Side-chain swaps in a nanobody designed against CheA

The target was chemotaxis protein CheA from Desulfovibrionaceae, possibly a single domain of it. The site was mostly helical, with a glutamate-rich stretch beside a hydrophobic patch, and included the N-terminal loop. All structures and outcomes here are in silico predictions, not measurements.

Target sequence: MIPRDHVLEVFIEETMERLDSIEAGLLALEGNNTCDPKLVNSIFRDAHSVKAGANLLKLVNIEMLAHKLENVLEKIRQCELKTSEIVVTASLESVDKLREMIENVEKSEQISIRLHTAMLEMAVKRTLEEQGS

Starting nanobody (VHH): QLQLQESGPGLVKPSETLSLTCTVSGGSESSSRGRWSWIRQPPGKGLEWIGHISKRGKPYYNPSLKNRVTISVDTSKNQFSLKLSSVTAADTAVYYCARWDLLLGGFESRGQGTLVTVSS

Predicted complex (target, then binder):
């Protein structure tokens, strides 16, 4: 009914808006070292929506990186993970990577997410180790 | 729950402009999830997407309608409208307004439809 190219255009437009909101929210968390539940919930829902849209359109790499970011935000939302500088930095780098992939959506499956996945995992591990000390 | 109702003239003369209004009631109108859409079904044919408009007021139109389409929103009245210019008999159809949502994979809510006949 609606052509796939147009559906993809809608996804790109909406995802760029969500990525802008996630970035703004992450910067607000960085400036305030307290876990604001409303702000974290908003960022989480935006990340979830990016993942869901990528899944529907079979954009695997975008979906996978968005899923990793969503998992980090979930740990913050549940107060299991502090919003440390390294977590916020890795999350912002992931937003930048997602933006690159959305700007090049037709080639997004050829863009590696290994570095950003590793950065998120390392940031979580280091932050949890510092919290447990 | 969310309800959509089409209204407008059921008869339009050839070469004139078809004009319909969709009134939205119930539900949350501020949802970022959906787009306000027009679809039609000519007699004996499948559904054809006409266009939709986002919450930010940016319209997207079916290219096959050759830029004859205008969709607009009046948030103060909870309404959105369709204008289809230079109509012919080929534009005779049942017209539906609907909400379309990418994440739900399609049209989640639709009005009952209104028949518009193009005839002298």
């Amino acid at each position: 009914m609606i052509p796939r190219d147009h559906v993809l255009e809608v996804f790109i437009e909406e995802t760029m808006e969500r990525l802008d909101s996630i970035e703004a929210g992450l910067l607000a968390l960085e400036g305030n070292n307290t876990c604001d539940p409303k702000l974290v919930n908003s960022i989480f829902r935006d990340a979830h929506s990016v993942k869901a849209g990528a899944n529907l359109l079979k954009l695997v790499n975008i979906e996978m990186l968005a899923h990793k970011l969503e998992n980090v935000l979930e740990k913050i939302r549940q107060c299991e993970l502090k919003t440390s500088e390294i977590v916020v930095t890795a999350s912002l780098e992931s937003v930048d990577k997602l933006r690159e992939m959305i700007e090049n959506v037709e080639k997004s499956e050829q863009i590696s997410i290994r570095l950003h996945t590793a950065m998120l995992e390392m940031a979580v591990k280091r932050t949890l180790e510092e919290q447990g000390s | 729950q969310l309800q959509l109702q089409e209204s407008g003239p059921g008869l339009v003369k050839p070469s004139e402009t078809l004009s319909l209004t969709c009134t939205v009631s119930g539900g949350s109108e501020s949802s970022s999830r959906g787009r306000w859409s027009w679809i039609r079904q000519p007699p004996g044919k499948g559904l054809e997407w006409i266009g939709h408009i986002s919450k930010r007021g940016k319209p997207y139109y079916n290219p096959s309608l050759k830029n004859r389409v205008t969709i607009s929103v009046d948030t103060s009245k909870n309404q959105f409208s369709l204008k289809l210019s230079s109509v012919t008999a080929a534009d005779t159809a049942v017209y539906y307004c609907a909400r379309w949502d990418l994440l739900l994979g399609g049209f989640e809510s639709r009005g009952q439809g209104t028949l518009v006949t193009v005839s002298s």

Numbering is sequential along each chain, not by an antibody scheme. At the start, the binder's CDR1 and CDR2 loops offered basic side chains to target Glu13, Glu14 and Glu17, while CDR3 lay against target Ile2, Val7, Phe11, Ser49 and Ala52.

1. R33W replaced binder Arg33 in CDR1, which had no stable contact with the target. The variant's predicted hold was far weaker than the starting design's. No reliable binding pose emerged, leaving the loss unexplained by contacts.

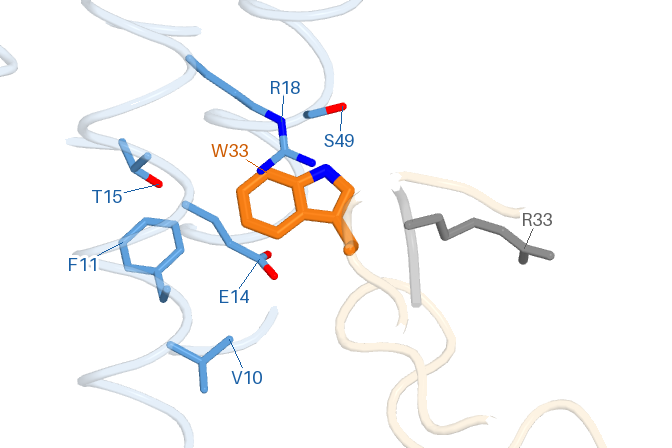
R33W overlaid on the earlier pose, with the old side chain gray, the new one orange and target residues, including Phe11, Glu14 and Arg18, blue. The close-ups each come from a single predicted structure, whose polar contacts are dashed; the text follows the consensus of the predictions, so the two can differ.

2. H52L changed binder His52 in CDR2, which hydrogen-bonded to target His6. The computed verdict was strongly detrimental. The complex could not be modelled with confidence, possibly because a leucine side chain cannot form that bond.

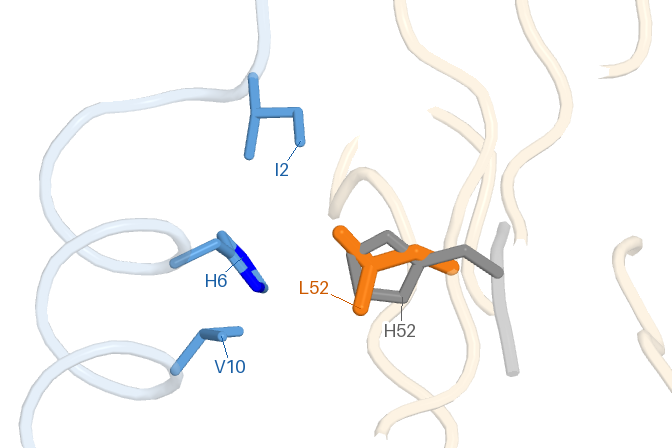
H52L with target Ile2, His6 and Val10.

3. G105L added a side chain at binder Gly105 in CDR3, which had no consistent target contact. With this swap, the target was predicted to be held more tightly, and it was carried forward. Leu105 rested against target Val7 and Leu56, and binder Leu102 reached target Val10. The added hydrophobic burial probably outweighed the loss of binder Arg35's salt bridge to target Glu14 and of framework Trp49's contacts with target Pro3 and His6.

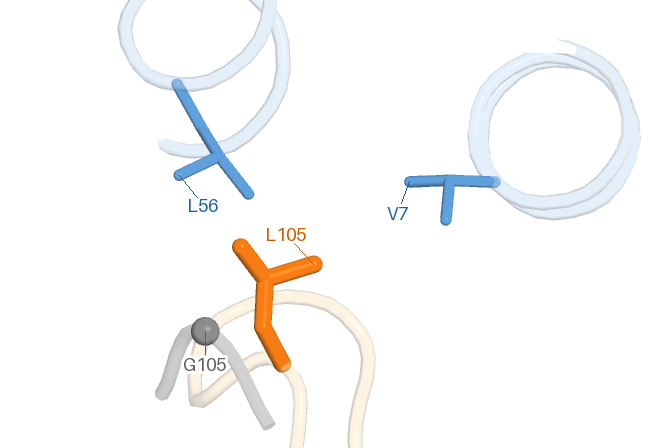
G105L with target Val7 and Leu56.

4. R33W was tried on the Leu105 design, where binder Arg33 formed a salt bridge with target Asp46 and lay against the like-charged target Arg18. The predicted hold was essentially unchanged, and the swap was not kept. Trp33 covered target Glu14, Glu17 and Arg18, and binder Trp49 reached target Met1. New packing and relief from repulsion may have roughly offset the lost salt bridge.

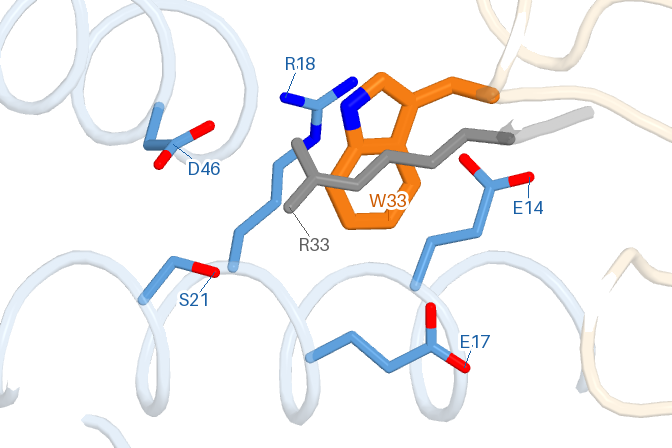
R33W with target Glu14, Glu17, Arg18 and Asp46.

5. W100Y altered binder Trp100 in CDR3, which sat against target Ile2 and Val7. The prediction rated it highly detrimental relative to the best design so far. No dependable pose was found; tyrosine's smaller, hydroxyl-bearing ring may cover this nonpolar patch poorly.

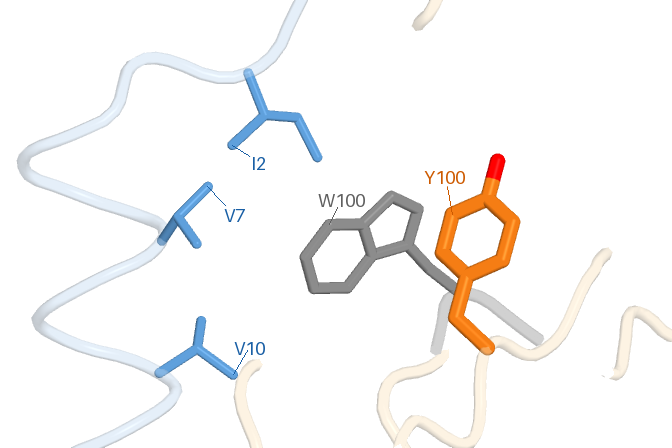
W100Y overlaid on the earlier pose, with target Ile2, Val7 and Val10.

6. E29I+R33G changed CDR1 at Glu29, which had no stable target contact, and at Arg33, which met target Arg18 and Asp46. The target was expected to be held more tightly, and this became the best design so far. Ile29 also lacked a stable contact, and Gly33 only grazed target Glu14 and Arg18. Salt bridges appeared from binder Lys55 to target Glu17 and from binder Lys58 to target Glu9 and Glu13. Removing repulsion near target Arg18 may have let the loops settle, but this trial could not separate the swaps.

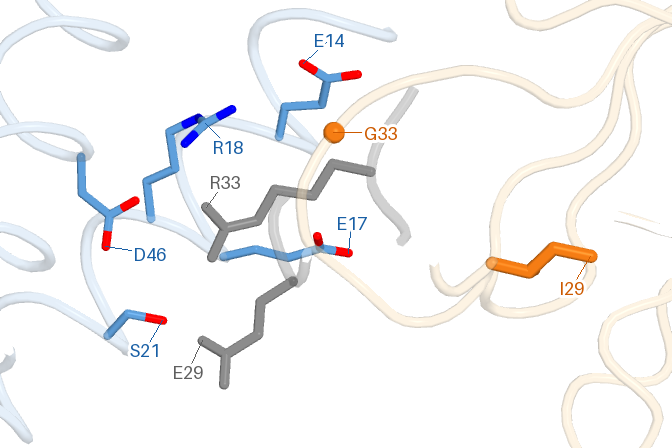
E29I+R33G with target Glu14, Glu17, Arg18 and Asp46.

7. R35L replaced binder Arg35 in CDR1, which touched target Val10 and, in this design, paired with target Glu13 and Glu14. The binder's modelled hold was much weaker. Its placement became uncertain, plausibly because leucine offers those carboxylates neither charge nor hydrogen bonds.

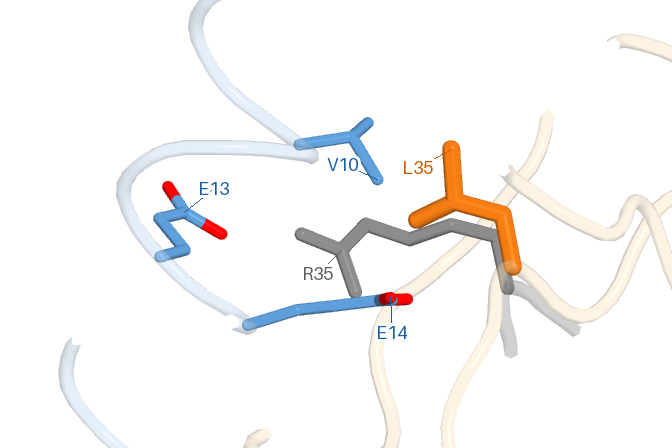
R35L with target Val10, Glu13 and Glu14.

8. Y60L changed binder Tyr60 in CDR2, then resting on target Pro3 and His6. The computed verdict was detrimental. Leu60 kept only the His6 contact, and although binder Trp49 also reached that target histidine, binder His52 lost its hydrogen bond to it. The tyrosine may both cover the proline and support the neighboring bond.

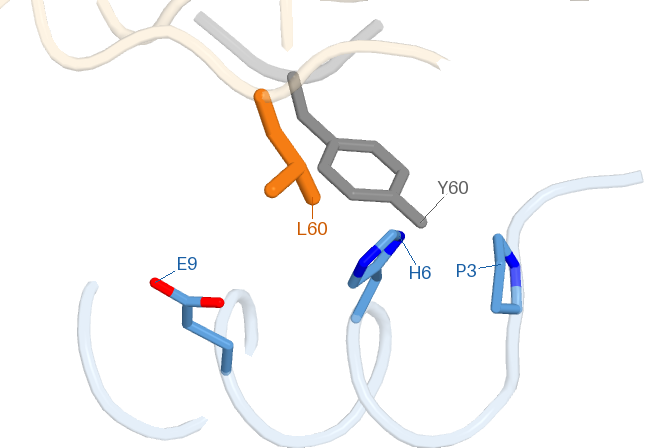
Y60L with target Pro3, His6 and Glu9.

9. R35Y put an aromatic ring in place of binder Arg35, the partner of target Val10, Glu13 and Glu14. The target was predicted to be held more weakly. Tyr35 lay against Val10 and Glu14 and hydrogen-bonded to the latter, but the salt bridges were gone. So were binder Gly34's backbone hydrogen bond to target Glu14 and binder Leu105's contact with target Val7. A neutral donor apparently replaced the positive charge only in part.

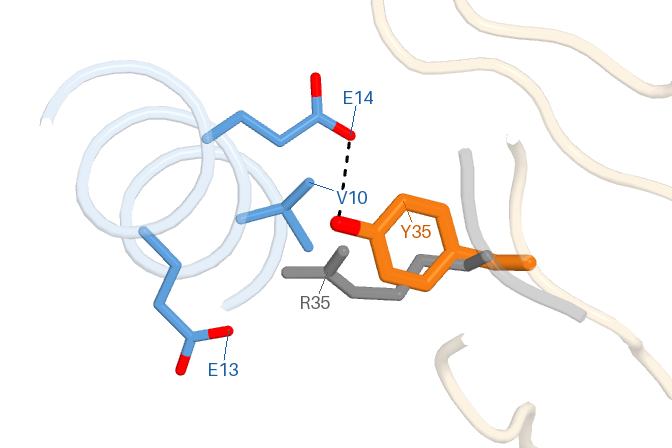
R35Y with target Val10, Glu13 and Glu14.

10. L103F+L105H changed CDR3 at Leu103, which touched target Ala52, and at Leu105, which touched target Val7 and Leu56. The modelled hold was weaker. Phe103 spread across target Phe11, Glu14, Arg18, Ser49 and Gly53, whereas His105 made no lasting contact. Target Val10 exchanged binder Leu102 for Trp100, while binder Gly34 lost its bond to target Glu14 and binder Arg56 its packing against target Glu17. Either the polar histidine or the bulky phenylalanine could have been responsible.

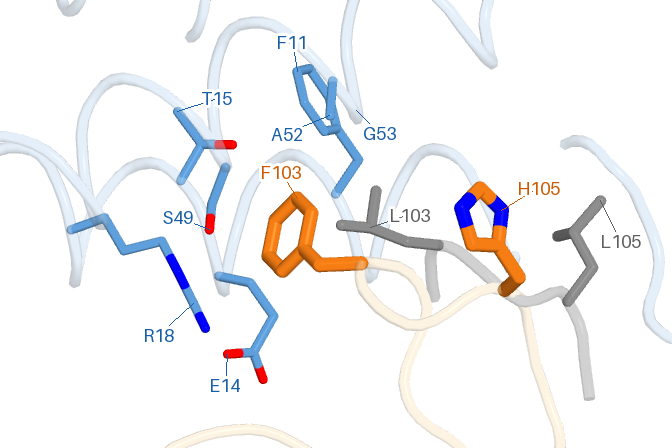
L103F+L105H with target Phe11, Glu14, Arg18, Ser49, Ala52 and Gly53.

11. K58H replaced binder Lys58 in CDR2, which formed salt bridges with target Glu9 and Glu13. The prediction rated the swap about neutral, and it was not retained. His58 merely brushed Glu13, suggesting that those bridges added little net benefit, as is common for ion pairs exposed to water.

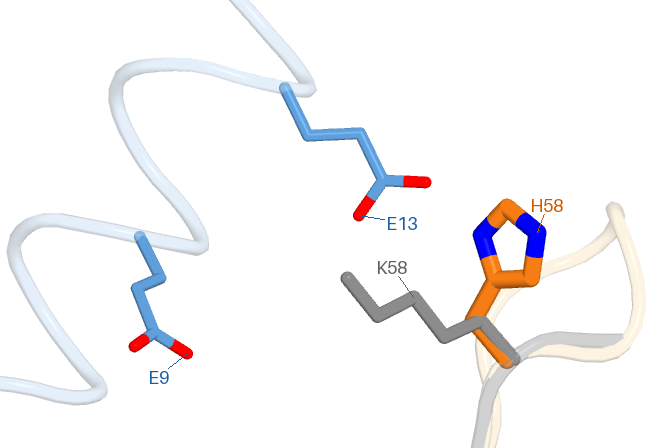
K58H with target Glu9 and Glu13.

12. H52F+L103N altered binder His52, bonded to target His6, and binder Leu103, next to target Ala52. With these swaps, the target was expected to be held far more weakly. No convincing pose remained. Phenylalanine lacks histidine's hydrogen-bonding nitrogens, and asparagine brings an amide to a nonpolar contact, so either or both may have contributed.

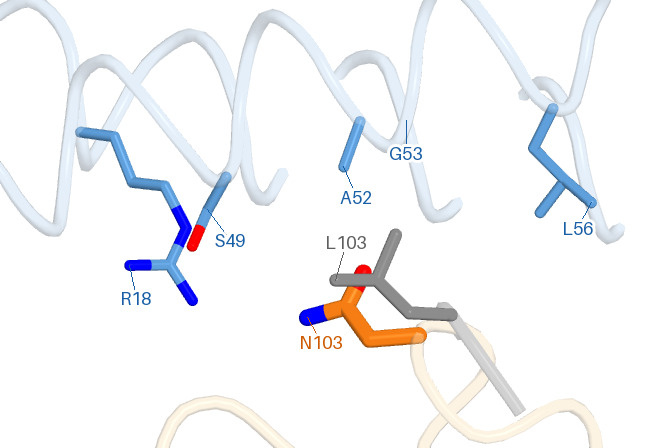
L103N overlaid on the earlier pose, with target Ser49, Ala52, Gly53 and Leu56.

13. H52S placed a small polar residue at binder His52, the hydrogen-bond partner of target His6. The predicted hold was far weaker, and the binder had no well-defined placement. Serine can form hydrogen bonds but may be too short here; together with H52L, this suggested a need for both reach and polarity.

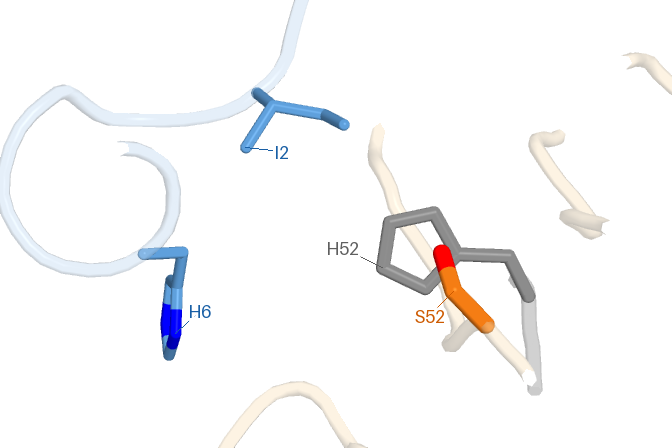
H52S with target Ile2 and His6.

14. R35G+Y60T shortened binder Arg35, which engaged target Val10, Glu13 and Glu14, and binder Tyr60, which covered target Pro3 and His6. The computed verdict was severely detrimental. No trustworthy pose resulted, consistent with losing charge pairing and aromatic packing together, though each swap's share was unknown.

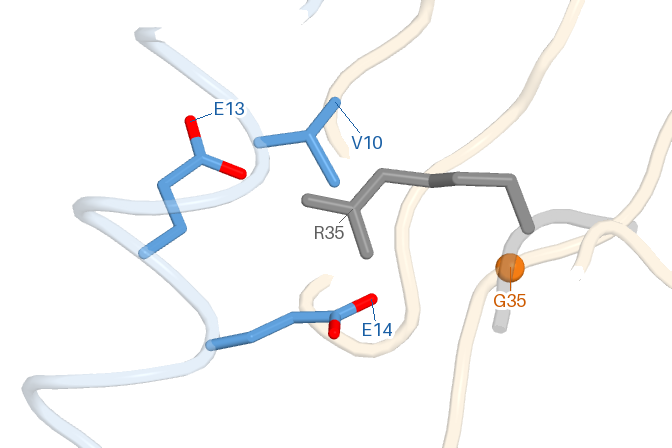
R35G overlaid on the earlier pose, with target Val10, Glu13 and Glu14.

15. G33W enlarged binder Gly33, which only skimmed target Glu14 and Arg18. The target was predicted to be held more tightly, and the variant became the best design so far. Trp33 lay across target Glu14, Glu17 and Arg18, probably covering their aliphatic stems without adding repulsion. The same residue had been strongly unfavorable in trial 1 and neutral in trial 4, so its value depended on the background and on what it replaced. This variant differed from that of trial 4 only by E29I, implying a contribution from Ile29 that no direct contact explained.

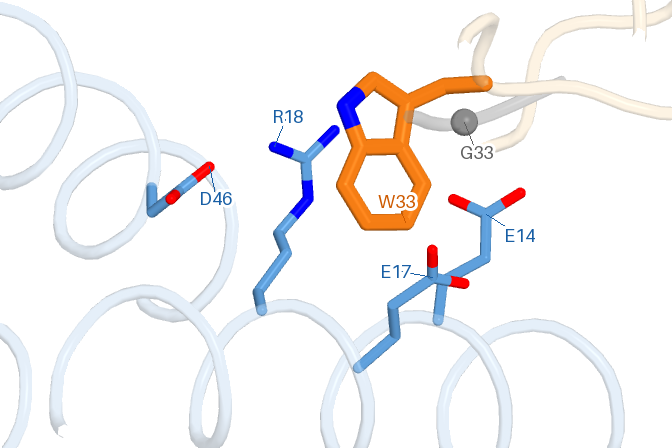
G33W with target Glu14, Glu17, Arg18 and Asp46.

16. W100F changed binder Trp100, now against target Ile2, Val7 and Val10. The modelled hold was much weaker. Phe100 reached only Ile2. Since tyrosine had also fared badly, the breadth of the indole ring seemed to matter more than aromatic character alone.

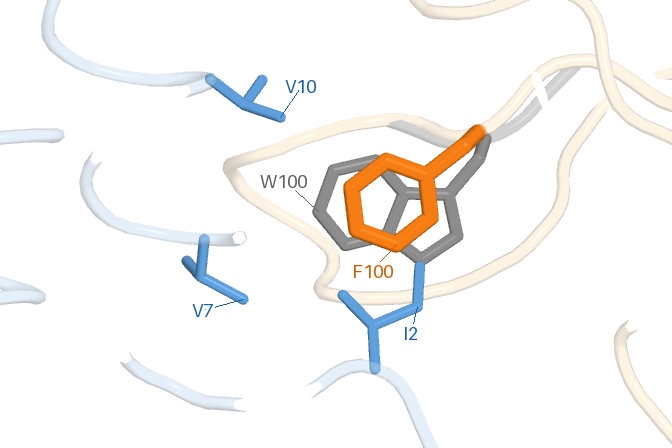
W100F with target Ile2, Val7 and Val10.

17. W33E+L103N replaced binder Trp33, lying on target Glu14, Glu17 and Arg18, and binder Leu103, lying on target Ser49 and Ala52. The prediction rated the pair highly detrimental, and no reliable complex was obtained. Glu33 may have been repelled by the target glutamates, and Asn103 may have given up hydrophobic packing, but neither swap was tested alone.

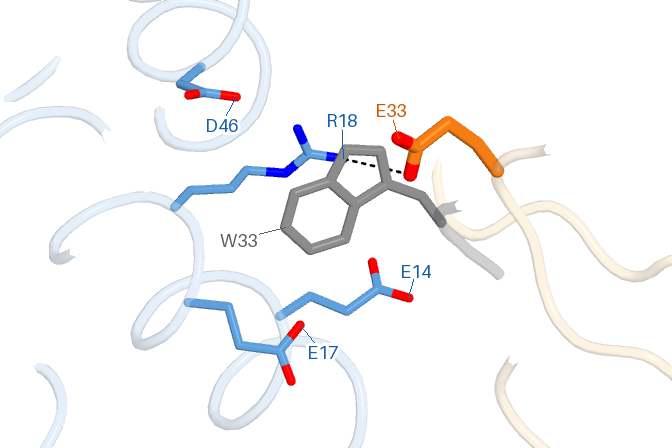
W33E with target Glu14, Glu17, Arg18 and Asp46.

The best design overall was that of trial 15, carrying E29I+R33W+G105L relative to the start. It was predicted to bind far better than the starting design, with a confidently modelled interface.

Final sequence: QLQLQESGPGLVKPSETLSLTCTVSGGSISSSWGRWSWIRQPPGKGLEWIGHISKRGKPYYNPSLKNRVTISVDTSKNQFSLKLSSVTAADTAVYYCARWDLLLLGFESRGQGTLVTVSS

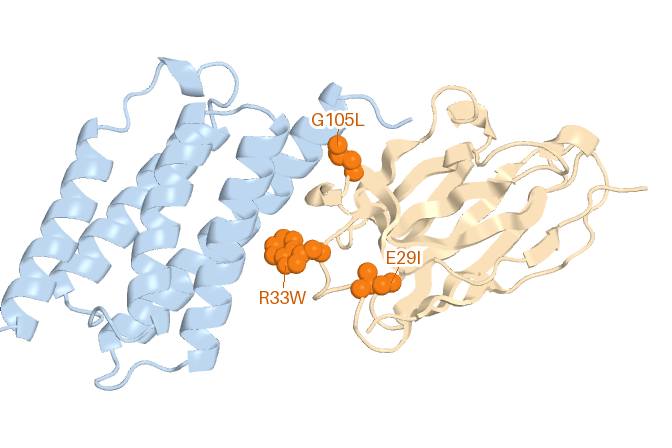
The whole final complex, with the target pale blue, the binder pale orange and side chains that differ from the start as orange spheres.

Against this target, the predictions favored a hydrophobic CDR3: a broad Trp100 over target Ile2, Val7 and Val10, and Leu105 against target Val7 and Leu56. Binder Leu102 and Leu103 completed that surface, although the former was never varied and the latter never alone. Around target His6 and Pro3, they favored binder His52 for its hydrogen bond to the histidine and Tyr60 for aromatic packing.

Along the acidic stretch, the predictions favored a positive Arg35 facing target Glu13 and, with Ile29 and Leu105 present, a large uncharged Trp33 over target Glu14, Glu17 and Arg18. Binder Lys55 and Arg56 paired with target Glu17 but went untested, while binder position 58 tolerated histidine. The predictions argued against smaller rings at binder position 100, uncharged residues at 35, nonpolar or short residues at 52 and loss of the ring at 60. On the weaker evidence of paired swaps, they also disfavored an acid at 33 and polar replacements for Leu103 or Leu105.